# A nanobody against ribonuclease P protein

The target is the ribonuclease P protein component from Schleiferiaceae.

Target sequence: MGAGSSPAPGTLVDSTFNSVADFRLPKSQILKKKAVFDALFADGKSAVFFPIKILWLENQPFGVAFIAPRRAFKKAHDRNRIKRLLREGYRLHKNLLDLHNKNIAVLFIYIGKKMPLWAEIDEAFKKMVQELPSKIEETQI

Starting nanobody, numbered sequentially along the chain: QVQLQESGGGLVQAGGSLRLSCAASGSNVDFSLMGWYRQAPGKQREFVAISITYFTYLAGSVKGRFTISRDNAKNTVYLQMNSLEPEDTAVYYCNVRIDTNHYWGQGTQVTVSA

Modelled complex:
Amino acid sequence: MGAGSSPAPGTLVDSTFNSVADFRLPKSQILKKKAVFDALFADGKSAVFFPIKILWLENQPFGVAFIAPRRAFKKAHDRNRIKRLLREGYRLHKNLLDLHNKNIAVLFIYIGKKMPLWAEIDEAFKKMVQELPSKIEETQI
Amino acid sequence: QVQLQESGGGLVQAGGSLRLSCAASGSNVDFSLMGWYRQAPGKQREFVAISITYFTYLAGSVKGRFTISRDNAKNTVYLQMNSLEPEDTAVYYCNVRIDTNHYWGQGTQVTVSA
């Protein structure tokens, strides 16, 4: 993920590569407060970009969380792998999604039955990039 | 549009159990958020529980006593309410959330007597 490149012949370029800044997800941007989760589930707006369900609530400090359902995936390592895939999908598409510049709390919830392939997550985020900004704007009007 | 059919309310003594159900039909109900809210007399409506396919979330006030489950093939959500207390007395509303739209049931009365 970060843009550490293969070493070019005769030149070391990884030490000068600052790719992580554009794709970082600081821990301060991870939702942790119960009150925000309560509000998201009580009043949040939603959209589906299968296999991902998005819940969002405006007028909150920016934050994101990634959820894998315990009922469908009973092993913790499977849920952790799903959460990592969701987090990676967000990080790689965050600049085009541009959610981090808004006062918005967002949940990314995996709703598929089977362990996802990276390609499925990546395609869902590409579709979000195209469609989610307008859905958020619609609810503000 | 979306139609909701609620059932399962009634009168029960403290410590008892009730099971509510809500069946949704109509367009775009697959992968919807389905859940329960309640409103006690003179109070604001409060969130109780929600289900999204296989994910569930319960309000802290009912966690450990209530469970929510969903039959995705029938788009039916169930609220199992155990160890009921008089403070659980309220009208319970089924809610289905599709995109930005909320659809509400008519509500079912749950009364818990001492």
């Amino acid at each position: 993920m970060g843009a550490g490149s293969s070493p070019a012949p005769g030149t070391l370029v990884d030490s000068t590569f600052n790719s992580v800044a554009d794709f970082r997800l600081p821990k301060s941007q991870i939702l942790k407060k119960k009150a925000v989760f309560d509000a998201l589930f009580a009043d949040g707006k939603s959209a589906v970009f299968f296999p991902i369900k998005i819940l969002w609530l405006e007028n909150q400090p920016f934050g994101v969380a990634f959820i894998a359902p315990r009922r469908a995936f009973k092993k913790a390592h499977d849920r952790n792998r799903i959460k990592r895939l969701l987090r990676e999908g967000y990080r790689l598409h965050k600049n085009l999604l541009d959610l981090h510049n808004k006062n918005i709390a967002v949940l990314f919830i995996y709703i598929g039955k089977k362990m996802p392939l990276w390609a499925e997550i990546d395609e869902a985020f590409k579709k979000m990039v195209q469609e989610l900004p307008s859905k958020i704007e619609e609810t503000q009007i | 549009q979306v139609q909701l059919q609620e059932s399962g309310g009634g009168l029960v003594q403290a410590g008892g159990s009730l099971r509510l159900s809500c069946a949704a039909s109509g367009s775009n109900v697959d992968f919807s958020l389905m859940g329960w809210y309640r409103q006690a007399p003179g109070k604001q409506r409060e969130f109780v529980a929600i289900s999204i396919t296989y994910f569930t979330y319960l309000a802290g006030s009912v966690k450990g006593r209530f469970t929510i489950s969903r039959d995705n093939a029938k788009n039916t959500v169930y609220l199992q309410m155990n160890s009921l207390e008089p403070e659980d007395t309220a009208v319970y509303y089924c809610n289905v959330r599709i995109d930005t739209n909320h659809y509400w049931g008519q509500g079912t009365q749950v009364t818990v007597s001492a």

All structures and effects described here come from computational prediction, not from measurement.

## CDR2 and CDR3 at the helix and strand edge

The first candidate changes the starting binder by Y57A. This CDR2 tyrosine lies against F37, D38 and F41 on a target helix and hydrogen-bonds to D38. The predicted verdict on binding: worsened. Alanine reaches only F41, so the lost packing and hydrogen bond probably account for the decline.

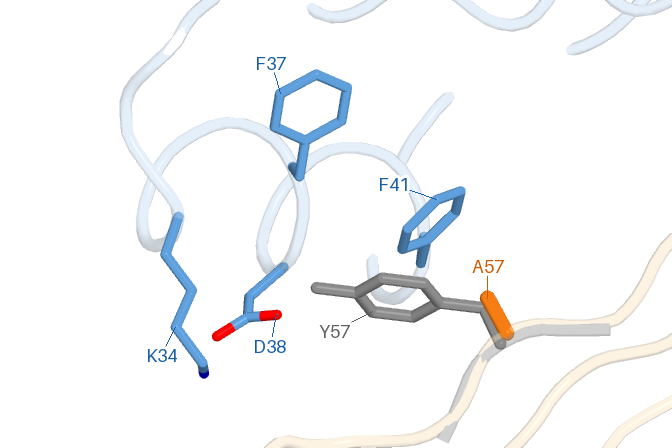
Y57A beside target F37, D38 and F41, with the old side chain gray, the new one orange and target residues blue. Throughout, dashed lines are the polar contacts of just the one model drawn; the discussion ignores those that don't recur across predictions.

The next candidate combines Y57R with R97M and T100S in CDR3. Binder Y57 covers the helix, R97 hydrogen-bonds to the backbone of target F41, A42 and G44, and T100 touches target K45 and T139. With these changes introduced, predicted affinity falls sharply. No reliable binding geometry emerges, and the blame cannot be divided.

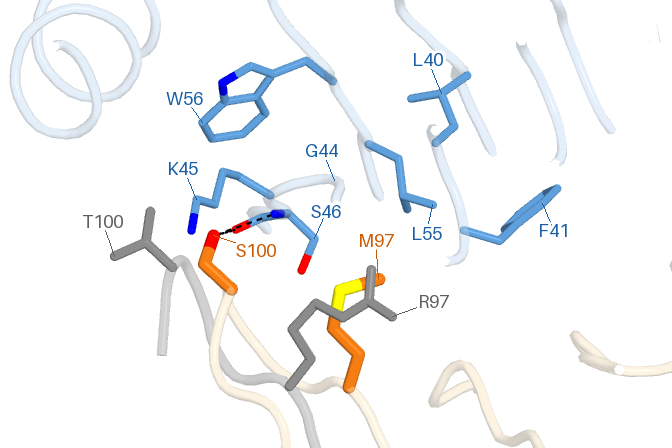
R97M and T100S near target F41, G44, K45 and W56.

I98A shortens a CDR3 residue that has no stable target contact. Think of it as a predicted upgrade to binding, and as the new reference, the design that subsequent candidates modify and are compared with. Alanine only grazes target S46, but binder R97 gains a bond to the target's L40 backbone and binder D99 forms a salt bridge with target K135. Removing bulk may let the loop settle more favorably.

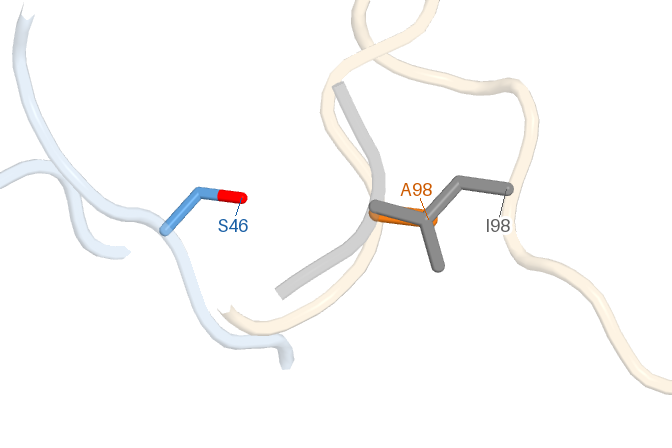
I98A next to target S46.

R97K replaces the binder arginine that now bonds to the target backbone at L40, F41, A42 and G44. The binder bearing it falls far short of the reference in predicted binding. Lysine keeps the charge but loses those bonds, and its backbone bonds to target K53. In this setting, arginine's branched hydrogen-bond donor seems better suited to the carbonyls at the helix end.

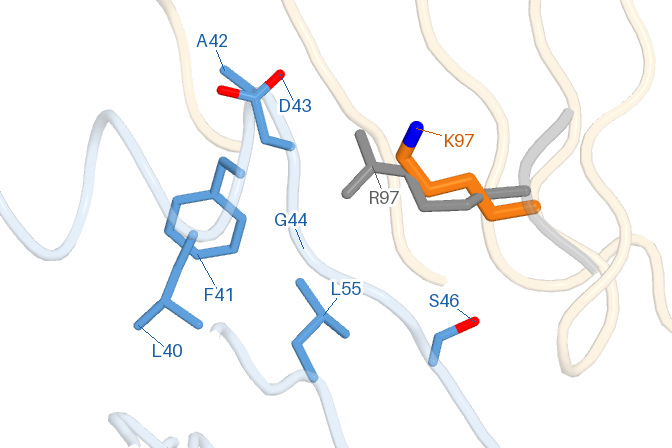
R97K near target L40, F41, A42 and G44.

Y57F removes the hydroxyl from the binder tyrosine that contacts target D38 and F41. The predicted verdict: greatly worsened. The complex has no dependable pose. Losing the D38 hydrogen bond may contribute, but cannot explain why this is worse than alanine, which also lacks it.

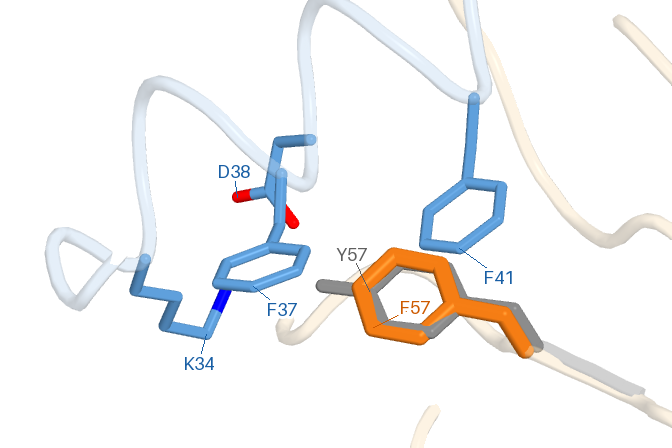
Y57F beside target F37, D38 and F41.

## The loops across the target's strands

L33A, T53V and T100Y come together. In the binder, CDR1's L33 rests on target K53 and L55, CDR2's T53 brushes target I111, and T100 touches target W56 and T139. With the trio introduced, predicted affinity rises, and this becomes the reference. A33 makes little contact, V53 packs against I111, and Y100 lies on target A47, W56 and K135 while pairing backbones with S46. Binder I52 and F55 also reach target L55 and I109, respectively. Better nonpolar packing is a plausible cause, though no single change can be credited.

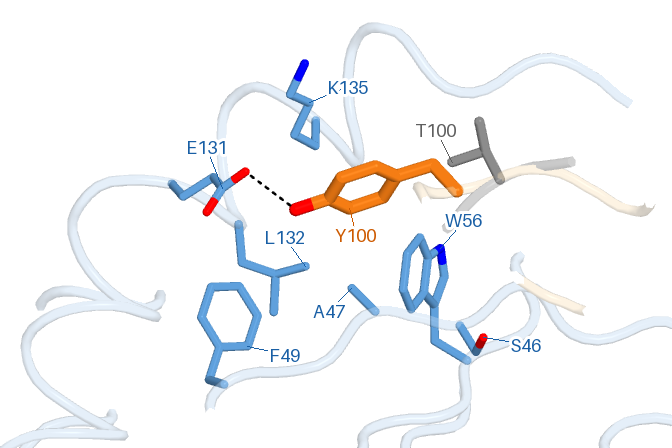
T100Y among target S46, A47, W56 and K135.

Another candidate makes R97Q and the reversions A33L and Y100T. Binder A33 skims target S46 and K53, R97 bonds to the backbone around the helix end, and Y100 covers target A47, W56 and K135. Think of the set as a large predicted downgrade. L33 and T100 resume their former contacts, while Q97 keeps the bond to target G44 but loses L40 and F41. That thinner network is a possible cause.

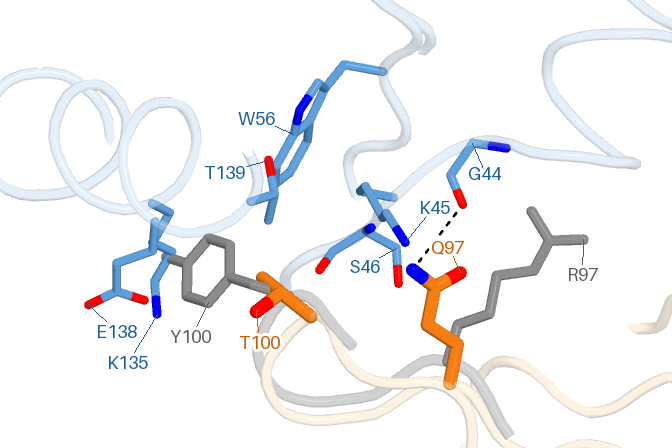
R97Q and Y100T near target G44, K45, S46 and W56.

## Around target K53 and F41

S32M replaces a CDR1 serine that hydrogen-bonds to target K53. The binder bearing it is predicted to underperform the reference. Methionine scarcely touches K53, and binder D30 loses its salt bridge to that lysine. Binder F31 moves onto target V48 and F50, apparently without making up for the lost polar contacts.

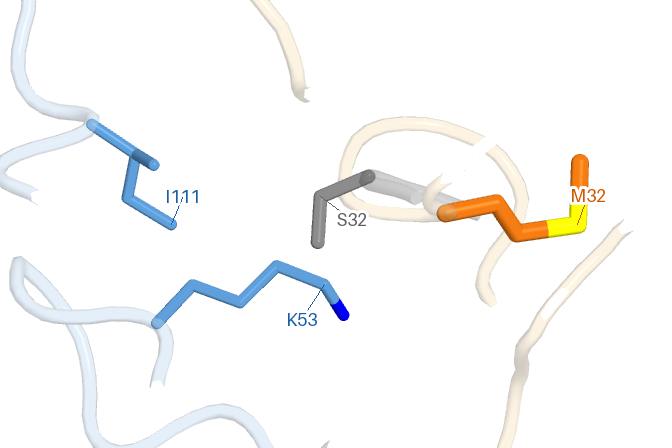
S32M beside target K53 and I111.

The following candidate carries A33T, I52L and Y57F. Binder A33 lightly touches target S46 and K53, I52 packs on target K53, L55 and I109, and Y57 bonds to target D38. The predicted verdict: worsened. T33 hydrogen-bonds to S46 and K53, but binder D30 and S32 release K53, L52 loses I109, and F57 touches only target F41. Any of these losses could matter. A pose does form here, so Y57F does not always abolish one.

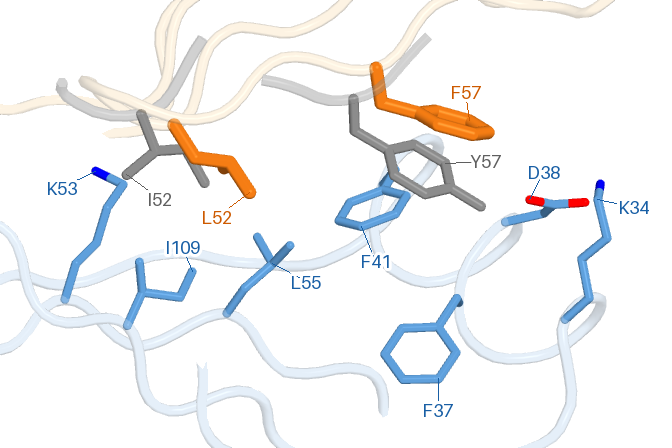
I52L and Y57F near target D38, F41, L55 and I109.

D30N, R97S and H102Y alter the binder's salt bridge to target K53, its bonds at the helix end, and CDR3's histidine bond to the target G44 backbone, respectively. With them introduced, predicted affinity drops steeply. No trustworthy pose remains, perhaps because several polar anchors are disturbed at once.

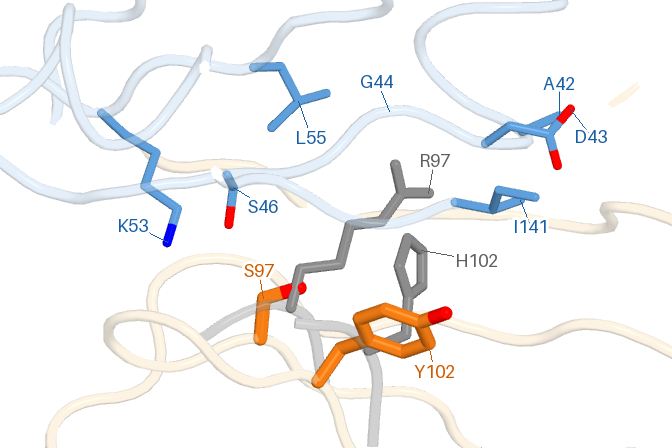
R97S and H102Y, laid onto the reference pose near target G44, S46 and K53.

S32G removes the binder side chain that bonds to target K53. Think of it as a predicted downgrade. As with methionine, the hydrogen bond and binder D30's salt bridge disappear while binder F31 moves in. Since larger and smaller residues behave alike, the serine hydroxyl probably helps organize CDR1 around the lysine.

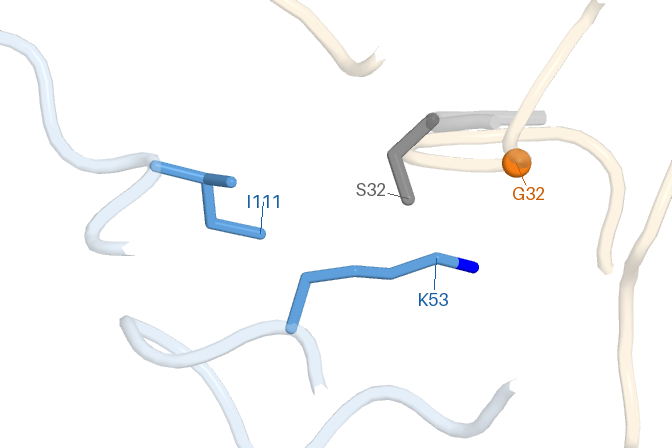
S32G beside target K53 and I111.

## The CDR2 patch and the helix end

Y54D, F55H and R97K form the next candidate. Binder Y54 lies on the target loop at P69 and A72, F55 sits against target F41, I67 and I109, and R97 bonds to the helix end. The binder bearing them is predicted to trail the reference by a wide margin. D54 touches P69 and R71, H55 retains only I67, K97 bonds only to the F41 backbone, and binder D30 and S32 lose target K53. More polar residues may suit this greasy patch poorly, though the lysine confounds the comparison.

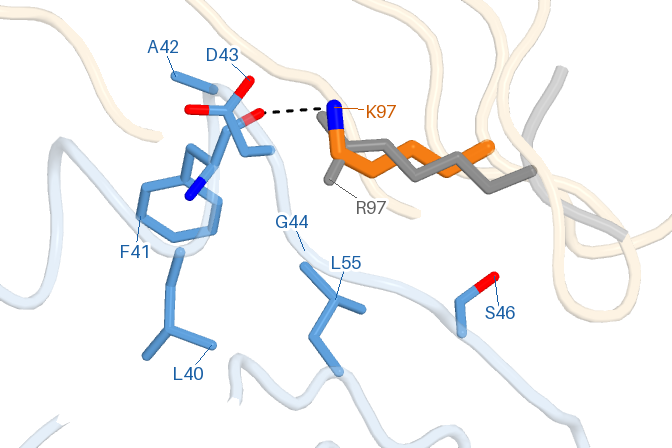
R97K near target L40, F41, A42 and G44.

I52V, F55L and Y57Q all fall in CDR2. Binder I52 and F55 cover target L55, I67 and I109, while Y57 meets target D38 and F41. The predicted verdict: greatly worsened. The pose becomes uncertain, possibly because the smaller side chains together leave the patch underfilled.

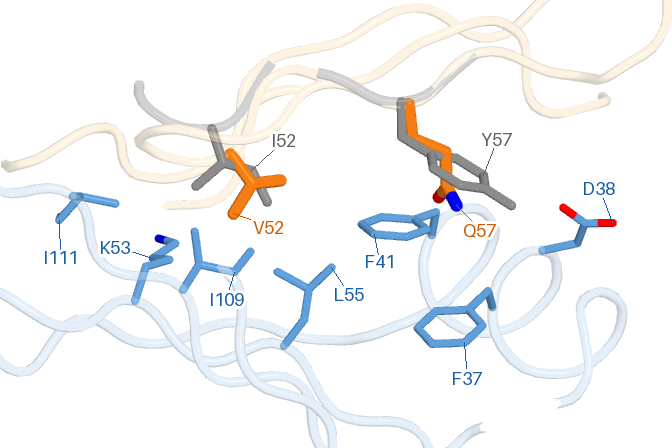
I52V and Y57Q, laid onto the reference pose near target D38, F41, L55 and I109.

R97Y exchanges the binder arginine bonded to target L40, F41 and G44 for an aromatic ring. With it introduced, predicted affinity falls sharply. No convincing complex forms. A rigid, uncharged ring probably fits badly beside these backbone carbonyls.

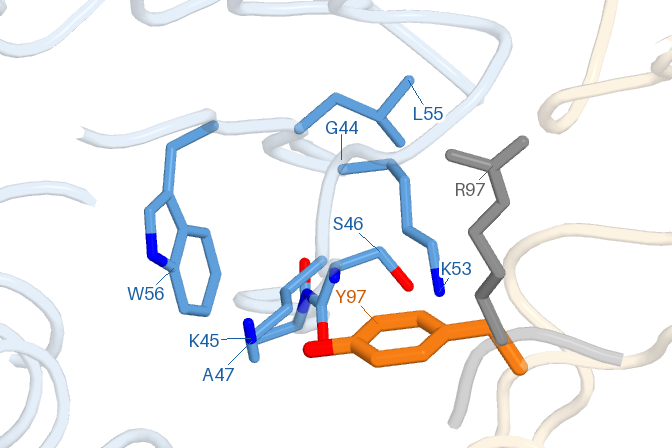
R97Y, laid onto the reference pose near target G44, S46, K53 and L55.

## CDR3 along the strand edge

A33L and Y100T return, now with H102R. Binder A33 grazes target S46 and K53, Y100 covers target A47, W56 and K135, and H102 bonds to target G44. Think of this combination as neutral for predicted binding; the reference stays. L33 regains target K53 and L55, T100 touches W56 and T139, and R102 hardly meets the target. Tolerance of both reversions points to R97Q as the earlier liability, unless R102 compensates here.

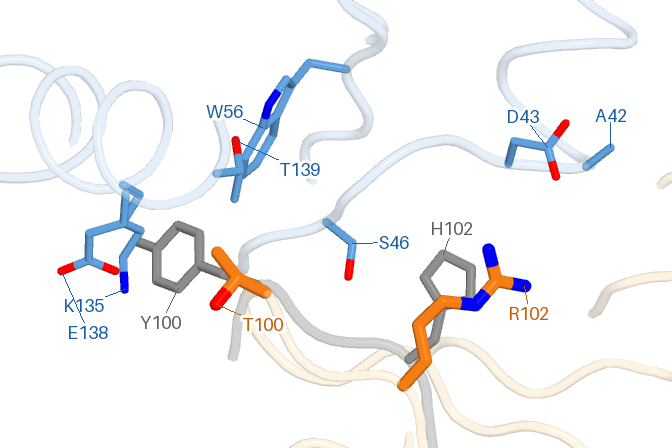
Y100T and H102R near target A42, D43, W56 and T139.

Y100V replaces the binder ring lying on target A47, W56 and K135. The binder bearing it is predicted to perform like the reference, which is retained. Valine preserves the backbone pairing with target S46 and packs on W56, K135 and T139. An aromatic ring therefore seems dispensable here.

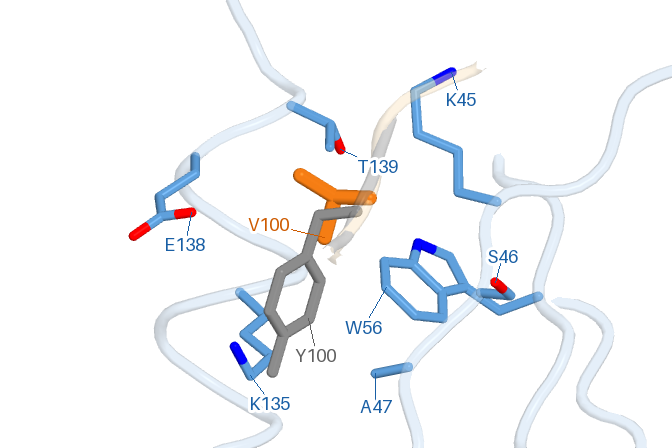
Y100V among target S46, W56, K135 and T139.

L58S, R97K and H102Q are tried together. Binder L58, in CDR2, has no stable contact, R97 bonds to the helix end, and H102 bonds to target G44. The predicted verdict: improved, making this the reference. S58 and Q102 make no lasting contact, and K97 keeps only its backbone's bonds to target S46 and K53. However, binder Y37 gains a bond to the target's F41 backbone, A98 bonds to target S46, and D99 packs on target A47. The Y37 bond also appeared with R97K alone, so it cannot explain the reversal. The value of lysine apparently depends on the surrounding sequence.

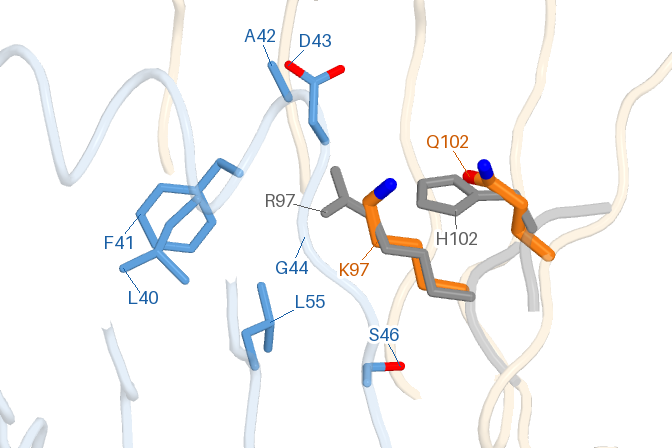
R97K and H102Q near target F41, A42, G44 and S46.

F55L, D99Y and Y100M act on both CDR2 and CDR3. Binder F55 packs on target F41, I67 and I109, D99 bonds to the target V48 backbone, and Y100 now also bonds to target E131. With them introduced, predicted affinity falls. L55 keeps the packing and adds target P69, and Y99 bonds to target K135. The V48 and E131 bonds vanish, as do those just gained by binder Y37 and A98, suggesting a looser CDR3 fit.

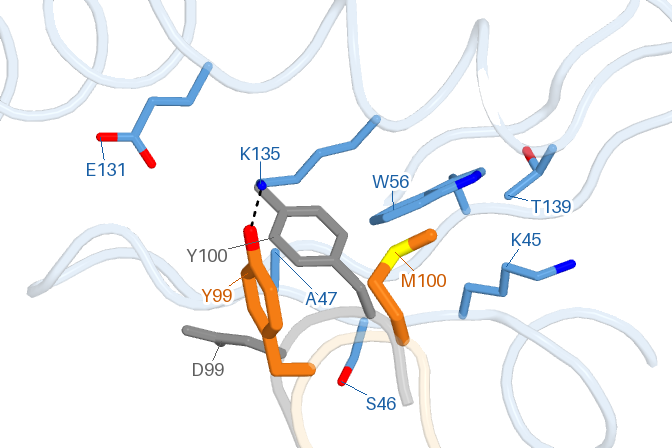
D99Y and Y100M near target S46, A47, E131 and K135.

## What the target wants

The best design carries L33A, T53V, L58S, R97K, I98A, T100Y and H102Q. Its modelled interface is confident, and its predicted binding is far better than the starting nanobody's.

Final sequence: QVQLQESGGGLVQAGGSLRLSCAASGSNVDFSAMGWYRQAPGKQREFVAISIVYFTYSAGSVKGRFTISRDNAKNTVYLQMNSLEPEDTAVYYCNVKADYNQYWGQGTQVTVSA

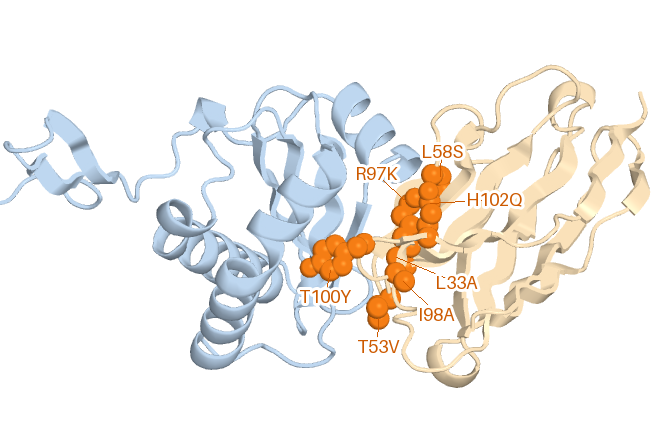
The final complex, with the target pale blue, the binder pale orange and changed side chains as orange spheres.

The predictions favor a nonpolar core over target F41, L55, I67, I109 and I111, supplied by binder I52, V53 and F55 together with the untested F47 and I50. Binder Y54 covers the adjacent loop, and tyrosine at 57 offers both a ring for the helix and a hydroxyl for target D38. Combinations that shrink this core or make it more polar fare poorly.

At target K53, the predictions favor binder S32 with acidic D30 nearby, and disfavor methionine or glycine at 32. Along the S46 to V48 strand, they favor a small residue at binder position 98, backbone hydrogen bonding, and probably aspartate at 99. Position 100 accepts tyrosine or valine against target W56.

Binder position 97 appears to need a long, positively charged side chain: arginine in most settings, or lysine in the final one with S58 and Q102. Every candidate with an uncharged residue there is predicted to bind far worse, although only tyrosine is tested alone.